The target is the polymerase nucleotidyl transferase domain-containing protein from Candidatus Bipolaricaulis anaerobius.

Target sequence: MDRGTVEAVRQYKDELRRLGIEPERVILYGSRAKGIVAEDKDIDLVVIASGFSRLNLRERLELLGMAAARIREPVQALGYTAEEYAALGEGTFVGDEVKPVGIEL

Starting antibody Fv, each chain numbered sequentially: VH: EVKLEESGGGLVQPGGSMKLSCVASGFTFSEYYLNWVRQSPEKGLDWVAEILPIDLGGVTHYAESVKGRFTISRDDSKNSVYLQMNNLRPEDTGIYYCTPYYSGLMYWGQGTLVTVSA VL: DVVMTQTPLSLPVSLGDQASISCRSSQSVSLNTRYTFLHWFLQKPGQSPKLLIYKVSNRFSGVPERFSGSGSGTDFTLKISRVEAEDLGVYFCSQSFQVPITFGGGTKLEIK

The predicted pose of the binder on its target:
Amino acid sequence: MDRGTVEAVRQYKDELRRLGIEPERVILYGSRAKGIVAEDKDIDLVVIASGFSRLNLRERLELLGMAAARIREPVQALGYTAEEYAALGEGTFVGDEVKPVGIEL
Amino acid sequence: EVKLEESGGGLVQPGGSMKLSCVASGFTFSEYYLNWVRQSPEKGLDWVAEILPIDLGGVTHYAESVKGRFTISRDDSKNSVYLQMNNLRPEDTGIYYCTPYYSGLMYWGQGTLVTVSA
Amino acid sequence: DVVMTQTPLSLPVSLGDQASISCRSSQSVSLNTRYTFLHWFLQKPGQSPKLLIYKVSNRFSGVPERFSGSGSGTDFTLKISRVEAEDLGVYFCSQSFQVPITFGGGTKLEIK
């Protein structure tokens, strides 16, 4: 995994912490997890944090998007609690597109 | 306009079973946490159970007093949430409200009375 | 579990008075200042509870401006600037930050 992606994710975690979200796990998926590295490709992440509890999807995307904007990196993130992530299986985006290829960062 | 219509309550003996239903409209049902909250003179407002949106895994949570006896479920195609109540006890007596929740917005139906008495 | 403590339990007022109701949580109910999961409901006689204020200070649609909510940390307040007859009933605070969702014991607003 390239150094640019690693550093971007490190900065992203720091911004999430400033917003009150402690990232317990960060899972890379999509093209960069498959080894496809291009400057115009998104960094597709799933963030696992208990801080997402009680936030609806819109609120989660708002916080995740604010963090991405602050570091000016092409991060596309989804957020779940550990319990939610575990419950998302086959037939869901997470179960089909994330869990089979995901790389823990 | 949000509309909630609870049904299924009534008189039941201890040890019995009952299924509550709530049909909802006026909001995007699939995006809401769905709850049951009950009210009695002795305990006040008492949260019973929740089920999360399917997009968040449809995770369920229960009050300790009902765990193992009650099952919450949702059917988004019918805009409905259900509460299956088994092995009912006198302390389960109360008015049961369907309470959809979204970002601090919490709606209440008119409630359905459940009476558990010999 | 987060314990919600309301004071007073009964609040007799004259019409036109200001009323103030306190709610204290046993622990923080905030993710950050943007997301504080403290809400207020009114239950009028013979009715179900109805949302008044969500996330500390946001008035729900149709709620008159005489209702205001404030607070931070673990201490929260609902104020009614000029009580009207339609405001009578039982007020509840609640936290939705974590399960179990918990409610205060209620404050009965009544005419003296």
């Amino acid at each position: 995994m390239d150094r640019g992606t690693v550093e971007a994710v490190r900065q992203y975690k720091d911004e999430l912490r400033r917003l009150g979200i402690e990232p317990e796990r960060v899972i890379l998926y999509g093209s960069r997890a498959k080894g496809i590295v291009a400057e115009d490709k998104d960094i597709d992440l799933v963030v696992i944090a208990s801080g997402f509890s009680r936030l609806n999807l819109r609120e989660r995307l708002e916080l995740l998007g604010m963090a991405a904007a602050r570091i000016r990196e092409p991060v596309q993130a989804l957020g779940y609690t550990a319990e939610e992530y575990a419950a998302l299986g086959e037939g869901t985006f997470v179960g089909d597109e994330v869990k089979p290829v995901g790389i823990e960062l | 306009e949000v509309k909630l219509e609870e049904s299924g309550g009534g008189l039941v003996q201890p040890g019995g079973s009952m299924k509550l239903s709530c049909v909802a409209s006026g909001f995007t049902f699939s995006e809401y946490y769905l709850n049951w909250v009950r009210q009695s003179p002795e305990k006040g407002l008492d949260w019973v159970a929740e089920i999360l949106p399917i997009d968040l895994g449809g995770v369920t949570h229960y009050a300790e007093s009902v765990k193992g006896r009650f099952t919450i479920s949702r059917d988004d195609s019918k805009n409905s949430v259900y509460l299956q109540m088994n092995n009912l006890r006198p302390e389960d007596t109360g008015i049961y409200y369907c309470t959809p929740y979204y970002s601090g917005l919490m709606y209440w139906g008119q409630g359905t009375l459940v009476t558990v008495s010999a | 579990d987060v314990v919600m403590t309301q004071t007073p339990l009964s609040l007799p007022v004259s019409l036109g008075d200001q009323a103030s109701i306190s709610c204290r949580s046993s622990q923080s109910v905030s993710l950050n200042t943007r997301y504080t999961f403290l809400h207020w409901f009114l239950q009028k006689p013979g009715q179900s509870p109805k949302l008044l204020i969500y996330k500390v200070s946001n008035r729900f649609s149709g709620v008159p401006e005489r209702f205001s909510g404030s607070g931070s940390g673990t201490d929260f307040t609902l104020k009614i600037s000029r009580v009207e007859a339609e405001d009578l009933g039982v007020y509840f605070c609640s936290q939705s930050f974590q399960v179990p969702i918990t409610f205060g014991g209620g404050t009965k607003l009544e005419i003296k």

All structures and binding outcomes here are computed predictions, not measurements.

## Design 1

The starting antibody is the first template, the running best against which a design is compared. Light p.Tyr35Phe, in CDR-L1, changes a residue that packs against target Leu55, Glu59 and Leu63 and hydrogen-bonds to Glu62. Light p.Phe97Tyr and p.Ile101Val alter residues grazing target Arg54.

Predicted affinity is essentially unchanged, so the template stays. Phe35 keeps the packing without the hydrogen bond, suggesting the hydroxyl is dispensable.

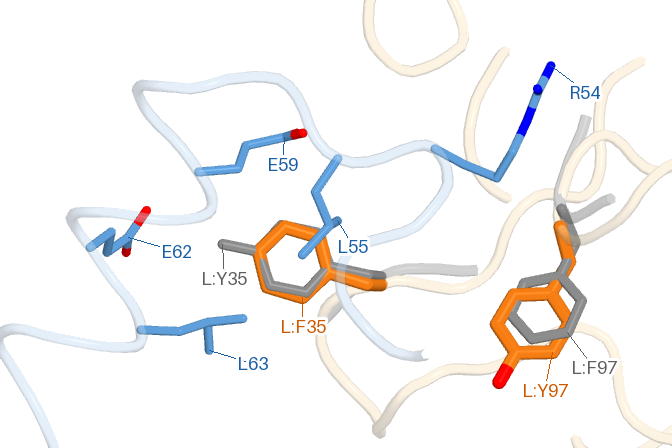
Light p.Tyr35Phe and p.Phe97Tyr near target Arg54, Leu55 and Glu62, with old side chains gray, new ones orange and target residues blue. Dashes in these pictures mark polar contacts in a single prediction; a bond that most other predictions lack is treated as absent in the text.

## Design 2

Heavy p.Glu50Gly and p.Leu52Phe change CDR-H2 residues that respectively salt-bridge target Arg54 and pack against Glu84. Light p.Tyr35Met replaces the ring lying on target Leu55, Glu59 and Leu63.

This is a far poorer predicted binder, with no reliable pose. Losing the arginine's charge partner is one plausible cause among three swaps.

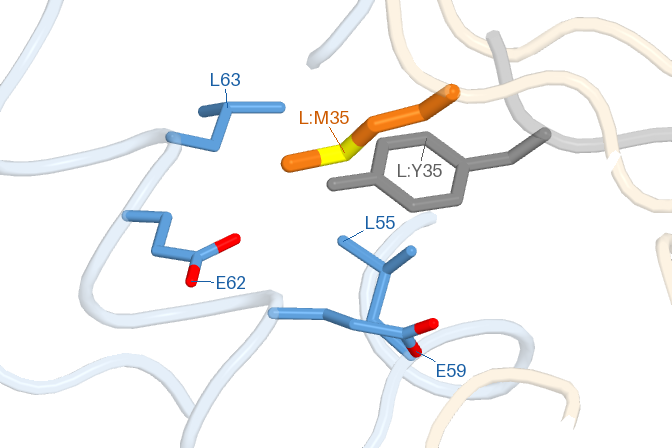
Light p.Tyr35Met with target Leu55, Glu59, Glu62 and Leu63.

## Design 3

Heavy p.Tyr102Lys replaces a CDR-H3 ring resting on target Asn56. Light p.Phe37Ser replaces one against target Arg54 and Leu55, and light p.Ile101Thr alters a marginal Arg54 contact.

The swaps are expected to reduce affinity sharply, and the model cannot confidently place the antibody. Serine probably cannot supply the nonpolar surface of Phe37.

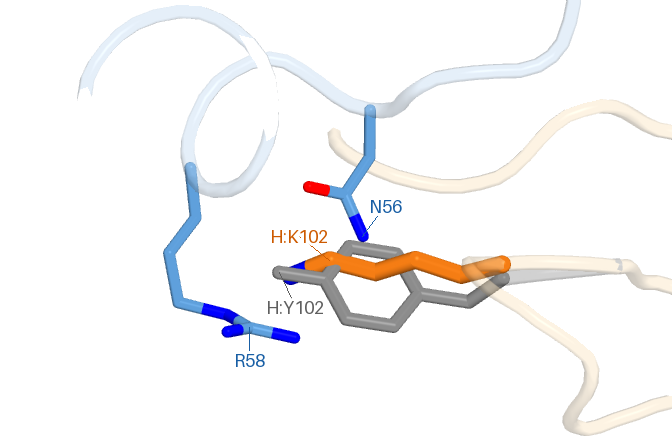
Heavy p.Tyr102Lys, overlaid on the template's pose, near target Asn56 and Arg58.

## Design 4

Heavy p.Gly57Met adds a side chain beside target Ala87 and Leu88. Light p.Leu31Thr shortens a residue touching target Gly20, Ile21 and Gly51, while light p.Phe37Tyr adds a hydroxyl near Arg54 and Leu55.

A much poorer predicted binder results, its placement uncertain. Crowding or added polarity at nonpolar contacts could be responsible.

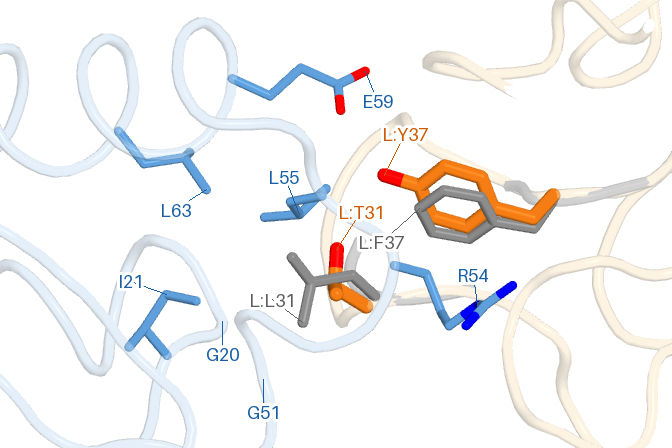
Light p.Leu31Thr and p.Phe37Tyr, overlaid on the template's pose, with target Ile21, Gly51, Arg54 and Leu55.

## Design 5

Heavy p.Leu105Ile changes a CDR-H3 residue without lasting target contact. Light p.Arg34Glu reverses the charge of a CDR-L1 residue salt-bridged to target Glu62.

The pair is expected to enhance affinity, and this design becomes the template. Neither new residue holds a steady target contact, so the contacts leave the gain unexplained, though the salt bridge appears expendable.

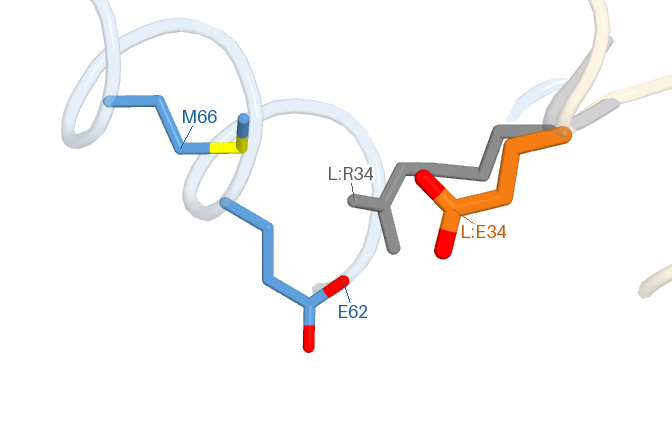
Light p.Arg34Glu near target Glu62 and Met66.

## Design 6

Heavy p.Asp55Phe changes a residue skimming target Leu57, Tyr80 and Leu88, and heavy p.Leu56His one nestled against Leu57, Arg60, Tyr80 and Glu84. Light p.Ser96Glu alters a residue whose backbone hydrogen-bonds to target Arg54.

It is a poorer predicted binder than the template. Glu96 keeps the backbone bond, and Phe55 packs on target Leu57, but His56 loses that contact. Polar histidine may suit this partly hydrophobic patch less well than leucine.

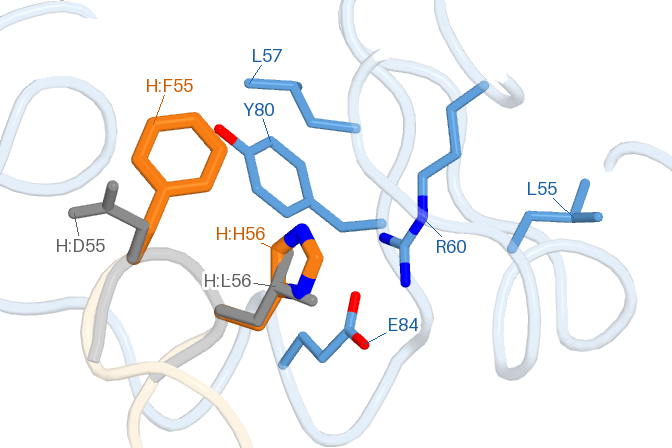
Heavy p.Leu56His and p.Asp55Phe with target Leu57, Arg60, Tyr80 and Glu84.

## Design 7

Heavy p.Ser103Tyr replaces a hydrogen-bond partner of target Glu59. Light p.Leu31Ser shrinks a residue here touching target Ile21, Gly51 and Leu55.

Expected affinity falls steeply. Tyr103 packs on Glu59 without bonding, Ser31 loses steady contact, and light Asn32 releases the target Leu19 backbone. New packing by light Asn32 and Thr33 apparently cannot compensate.

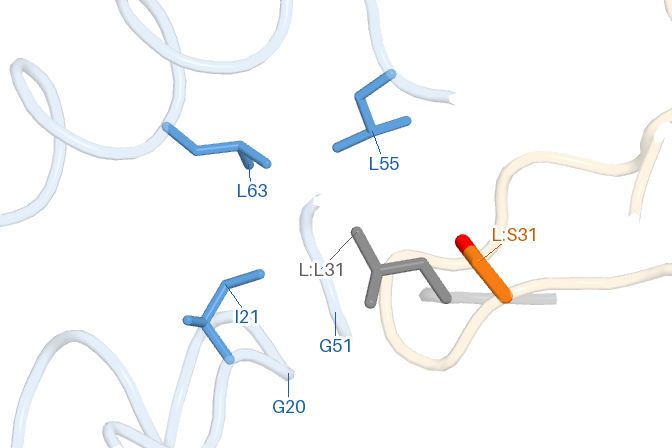
Light p.Leu31Ser near target Ile21, Gly51 and Leu55.

## Design 8

Heavy p.Ile54Lys changes a residue grazing target Leu88. In CDR-H3, heavy p.Tyr102Ala removes the ring on target Asn56, and p.Gly104Ser alters a position without steady contact.

This better predicted binder becomes the template. Lys54 and Ala102 only brush the target, and Ser104 stays clear. Heavy Ser103 switches its hydrogen bond from target Glu59 to Asn56, and heavy Tyr33 gains one to the Ser53 backbone. Light Lys55 loses its Glu59 salt bridge, and heavy His61 its Glu83 packing. The loop may settle more favorably, but no single swap can be credited.

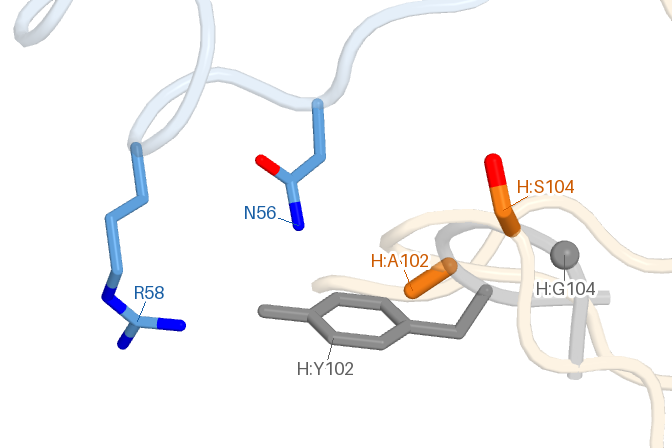
Heavy p.Tyr102Ala and p.Gly104Ser near target Asn56 and Arg58.

## Design 9

Heavy p.Asp55Gln neutralizes a peripheral residue near target Leu88, while heavy p.Leu56His again replaces the leucine against Leu57, Arg60, Tyr80 and Glu84.

Together they are expected to reduce affinity greatly. Gln55 remains peripheral, whereas His56 loses both Leu57 and Tyr80, again suggesting that hydrophobic packing matters here.

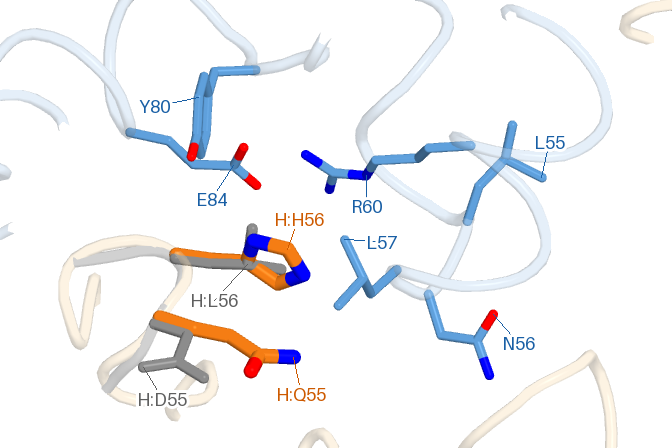
Heavy p.Leu56His and p.Asp55Gln with target Leu57, Arg60, Tyr80 and Glu84.

## Design 10

Heavy p.Glu31Pro, in CDR-H1, and light p.Ile101Gly, in CDR-L3, replace residues that just reach target Arg58 and Arg54, respectively.

The design is a far poorer predicted binder. Both contacts vanish, and heavy Tyr33 stops packing on target Arg54, although light Lys55 regains its salt bridge. Proline restricts a backbone and glycine loosens it, so altered loop shapes are a possible cause.

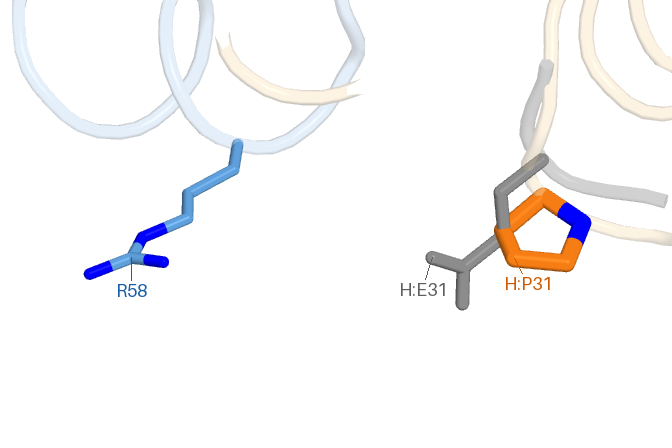
Heavy p.Glu31Pro near target Arg58.

## Design 11

Heavy p.Lys54Val changes a residue near target Leu88, and heavy p.Leu56Phe enlarges the one against Leu57 and Tyr80. Light p.Tyr35Leu removes the ring on target Leu55, Glu59 and Leu63.

These swaps are expected to reduce affinity. Phe56 adds a contact with target Asn56, but Leu35 only grazes Leu63, light Phe37 leaves Arg54, and heavy Tyr33 shifts a backbone bond from Ser53 to Arg54. The larger residue at heavy 56 may unsettle neighboring contacts.

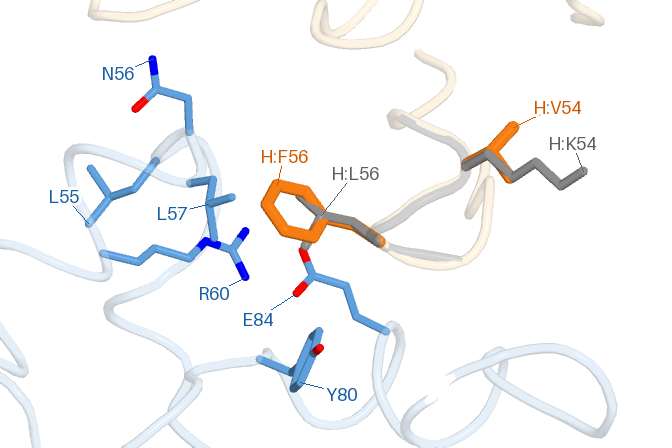
Heavy p.Leu56Phe and p.Lys54Val with target Asn56, Leu57, Arg60 and Tyr80.

## Design 12

Heavy p.Val59Ser replaces a CDR-H2 residue packed against target Glu83 and Glu84. Light p.Tyr35Phe trims the residue on target Leu55, Glu59 and Leu63.

Predicted binding is much poorer, and no dependable pose emerges. Phe35 was tolerated in design 1, albeit on another template, so suspicion falls on losing valine's packing against the glutamates' carbon chains.

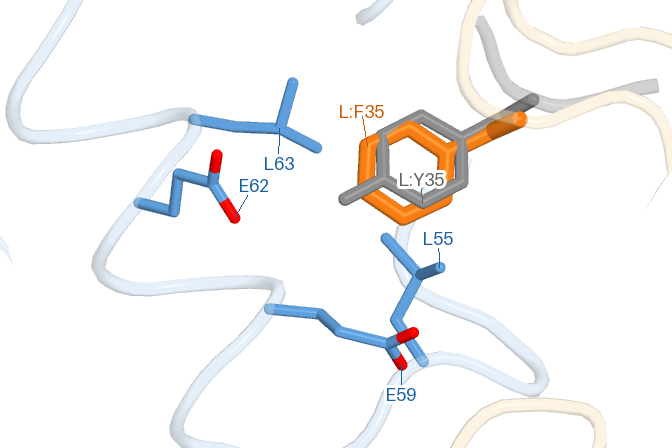
Light p.Tyr35Phe with target Leu55, Glu59, Glu62 and Leu63.

## Design 13

Heavy p.Leu56Lys puts a charge at the contact with target Arg60 and Tyr80, and heavy p.Val59Thr a hydroxyl at Glu83 and Glu84. Light p.Ser96Val changes the residue backbone-bonded to target Arg54.

A large drop in affinity is expected, with the pose unresolved. Making two nonpolar contacts polar may be costly, especially with lysine near an arginine.

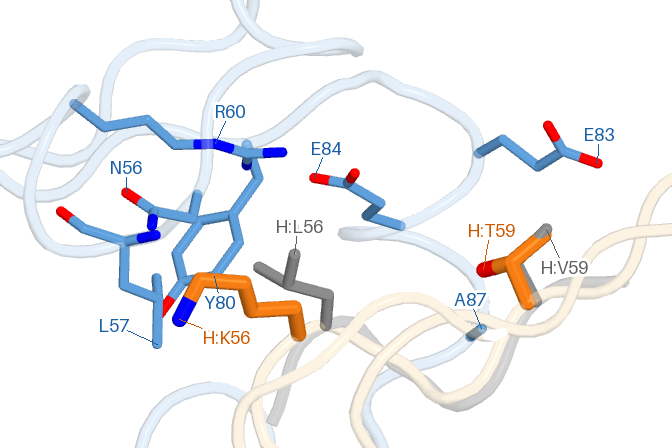
Heavy p.Leu56Lys and p.Val59Thr, overlaid on the template's pose, with target Arg60, Tyr80, Glu83 and Glu84.

## Design 14

Heavy p.Tyr33Gln replaces a CDR-H1 residue that packs on target Arg54 and hydrogen-bonds to Arg60 and the Ser53 and Leu55 backbones. Heavy p.Leu56His revisits the target Tyr80 patch, and heavy p.Ser103Asn enlarges the partner of target Asn56.

This too is a far poorer predicted binder, lacking a trustworthy pose. Losing the ring may contribute, but His56 already accompanied two declines.

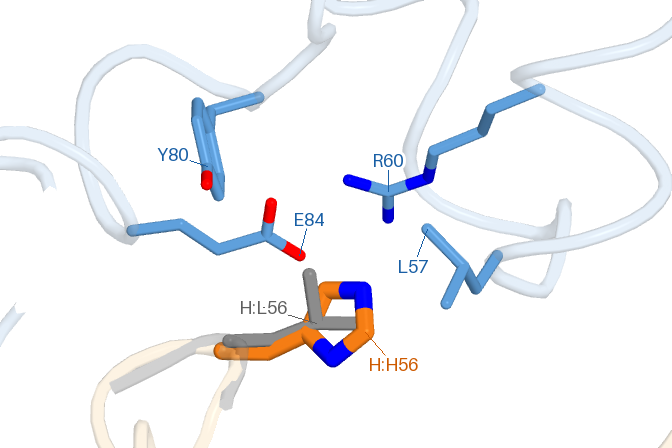
Heavy p.Leu56His with target Leu57, Arg60, Tyr80 and Glu84.

## Design 15

Heavy p.Tyr33Phe removes the hydroxyl from the residue bonded to target Ser53, Leu55 and Arg60. Light p.Leu31Ile reshapes the contact with target Gly20, Ile21 and Gly51, and light p.Tyr35Leu that with Leu55, Glu59 and Leu63.

Expected affinity holds about level, and the template is retained. Phe33 packs on target Leu55 and Asn56, Ile31 on Gly20 and Leu55, and Leu35 on Leu63. Nonpolar packing seems able to offset the lost hydrogen bonds.

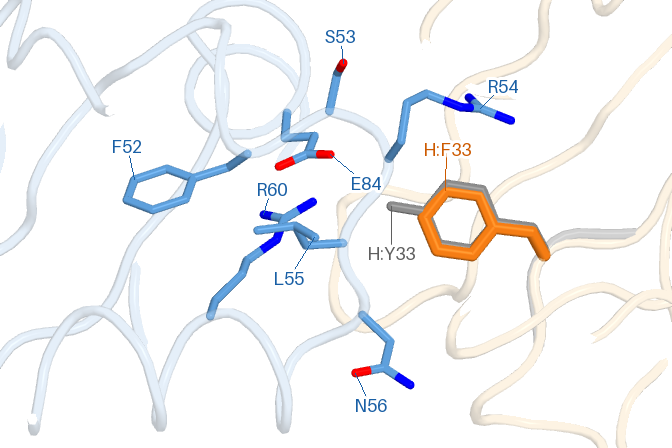
Heavy p.Tyr33Phe with target Ser53, Arg54, Leu55, Asn56 and Arg60.

## Design 16

Heavy p.Tyr33Lys replaces the ring on target Arg54, and heavy p.Gly57Ser adds a small side chain beside Ala87 and Leu88.

The pair is expected to reduce affinity severely, leaving no convincing pose. Lysine could be repelled by target Arg54 and Arg60, or heavy position 57 may need glycine.

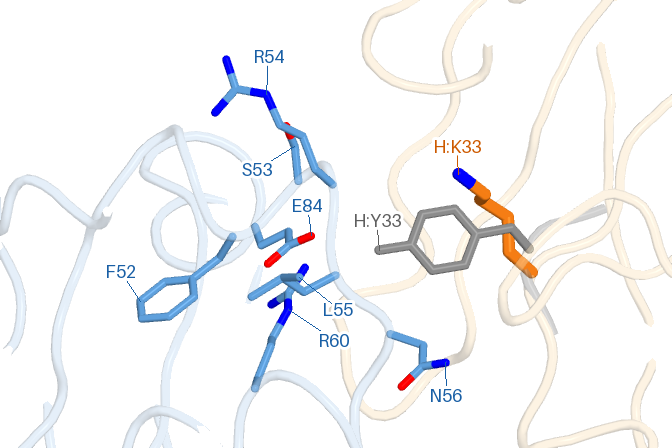
Heavy p.Tyr33Lys with target Arg54, Leu55 and Arg60.

## Design 17

Heavy p.Glu50Lys reverses the charge salt-bridged to target Arg54. Heavy p.Gly57Ile places a branched side chain by target Ala87 and Leu88.

Again the predicted binder is far poorer and cannot be placed reliably. Charge repulsion and a strained CDR-H2 are both plausible.

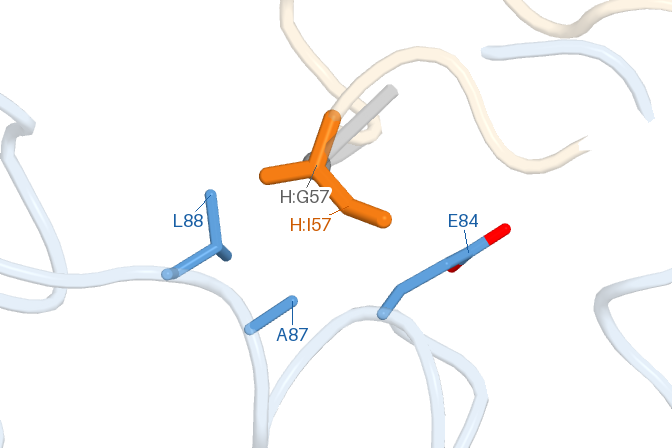
Heavy p.Gly57Ile near target Glu84, Ala87 and Leu88.

## Design 18

Heavy p.Leu56Phe enlarges the residue against target Leu57 and Tyr80. Light p.Ser30Asp changes a position without steady contact, and light p.Leu31His the one on target Gly20, Ile21 and Gly51.

These swaps are expected to reduce affinity substantially. Phe56 again reaches target Asn56, while heavy Tyr33 again loses its Ser53 bond. His31 hydrogen-bonds to the target Gly51 backbone but abandons Gly20 and Ile21, probably a poor trade.

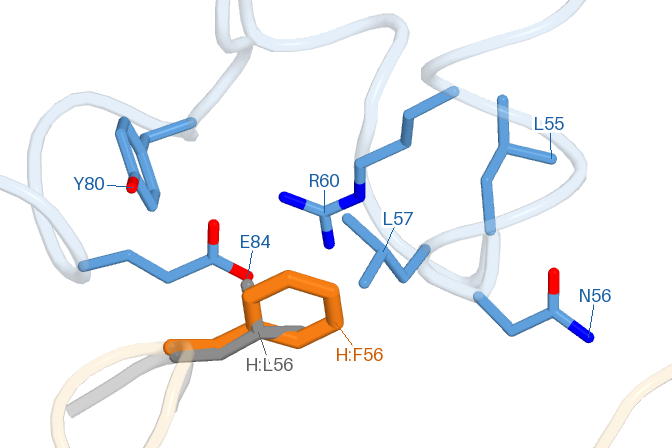
Heavy p.Leu56Phe with target Asn56, Leu57, Arg60 and Tyr80.

## What the predictions favor

Design 8 is the best overall, a far better predicted binder than the starting antibody, with a confidently modelled interface. It carries heavy p.Ile54Lys, p.Tyr102Ala, p.Gly104Ser and p.Leu105Ile, plus light p.Arg34Glu.

Its sequence: VH: EVKLEESGGGLVQPGGSMKLSCVASGFTFSEYYLNWVRQSPEKGLDWVAEILPKDLGGVTHYAESVKGRFTISRDDSKNSVYLQMNNLRPEDTGIYYCTPYASSIMYWGQGTLVTVSA VL: DVVMTQTPLSLPVSLGDQASISCRSSQSVSLNTEYTFLHWFLQKPGQSPKLLIYKVSNRFSGVPERFSGSGSGTDFTLKISRVEAEDLGVYFCSQSFQVPITFGGGTKLEIK

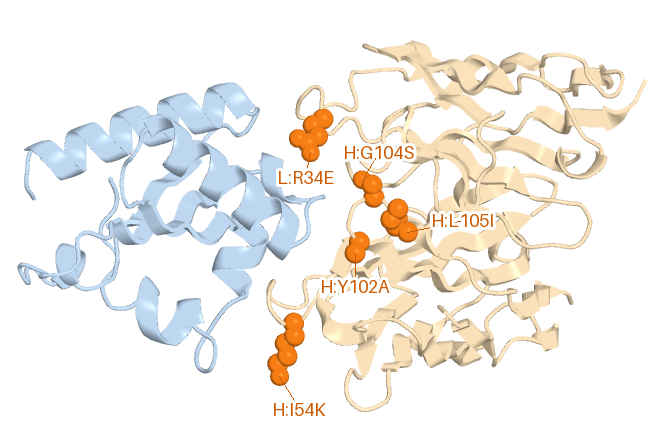
The final complex, with the target pale blue, the antibody pale orange and side chains differing from the start as orange spheres.

Because swaps came in groups, each position's preference is an inference. Around the target's Arg54–Leu55 loop, the predictions favor acidic heavy Glu50, an aromatic ring at heavy 33, light Phe37 and the backbone bond from light 96. Small heavy Ser103 suits neighboring target Asn56.

Elsewhere they mostly favor nonpolar packing: heavy Leu56 against target Leu57, Arg60 and Tyr80, heavy Leu52 against Glu84, and heavy Val59 against Glu83 and Glu84, with framework heavy His61 bonding to Glu83. Light 31 suits leucine or isoleucine near target Gly20, and light 35 accepts tyrosine, phenylalanine or leucine against Leu63 in some combinations.

The salt bridges to target Glu59 and Glu62 appear dispensable. The predictions argue against positive charge facing target Arg54 or Arg60, polar replacements at heavy 56, heavy 59 or light 31, phenylalanine at heavy 56, and any of the side chains tried in place of heavy Gly57.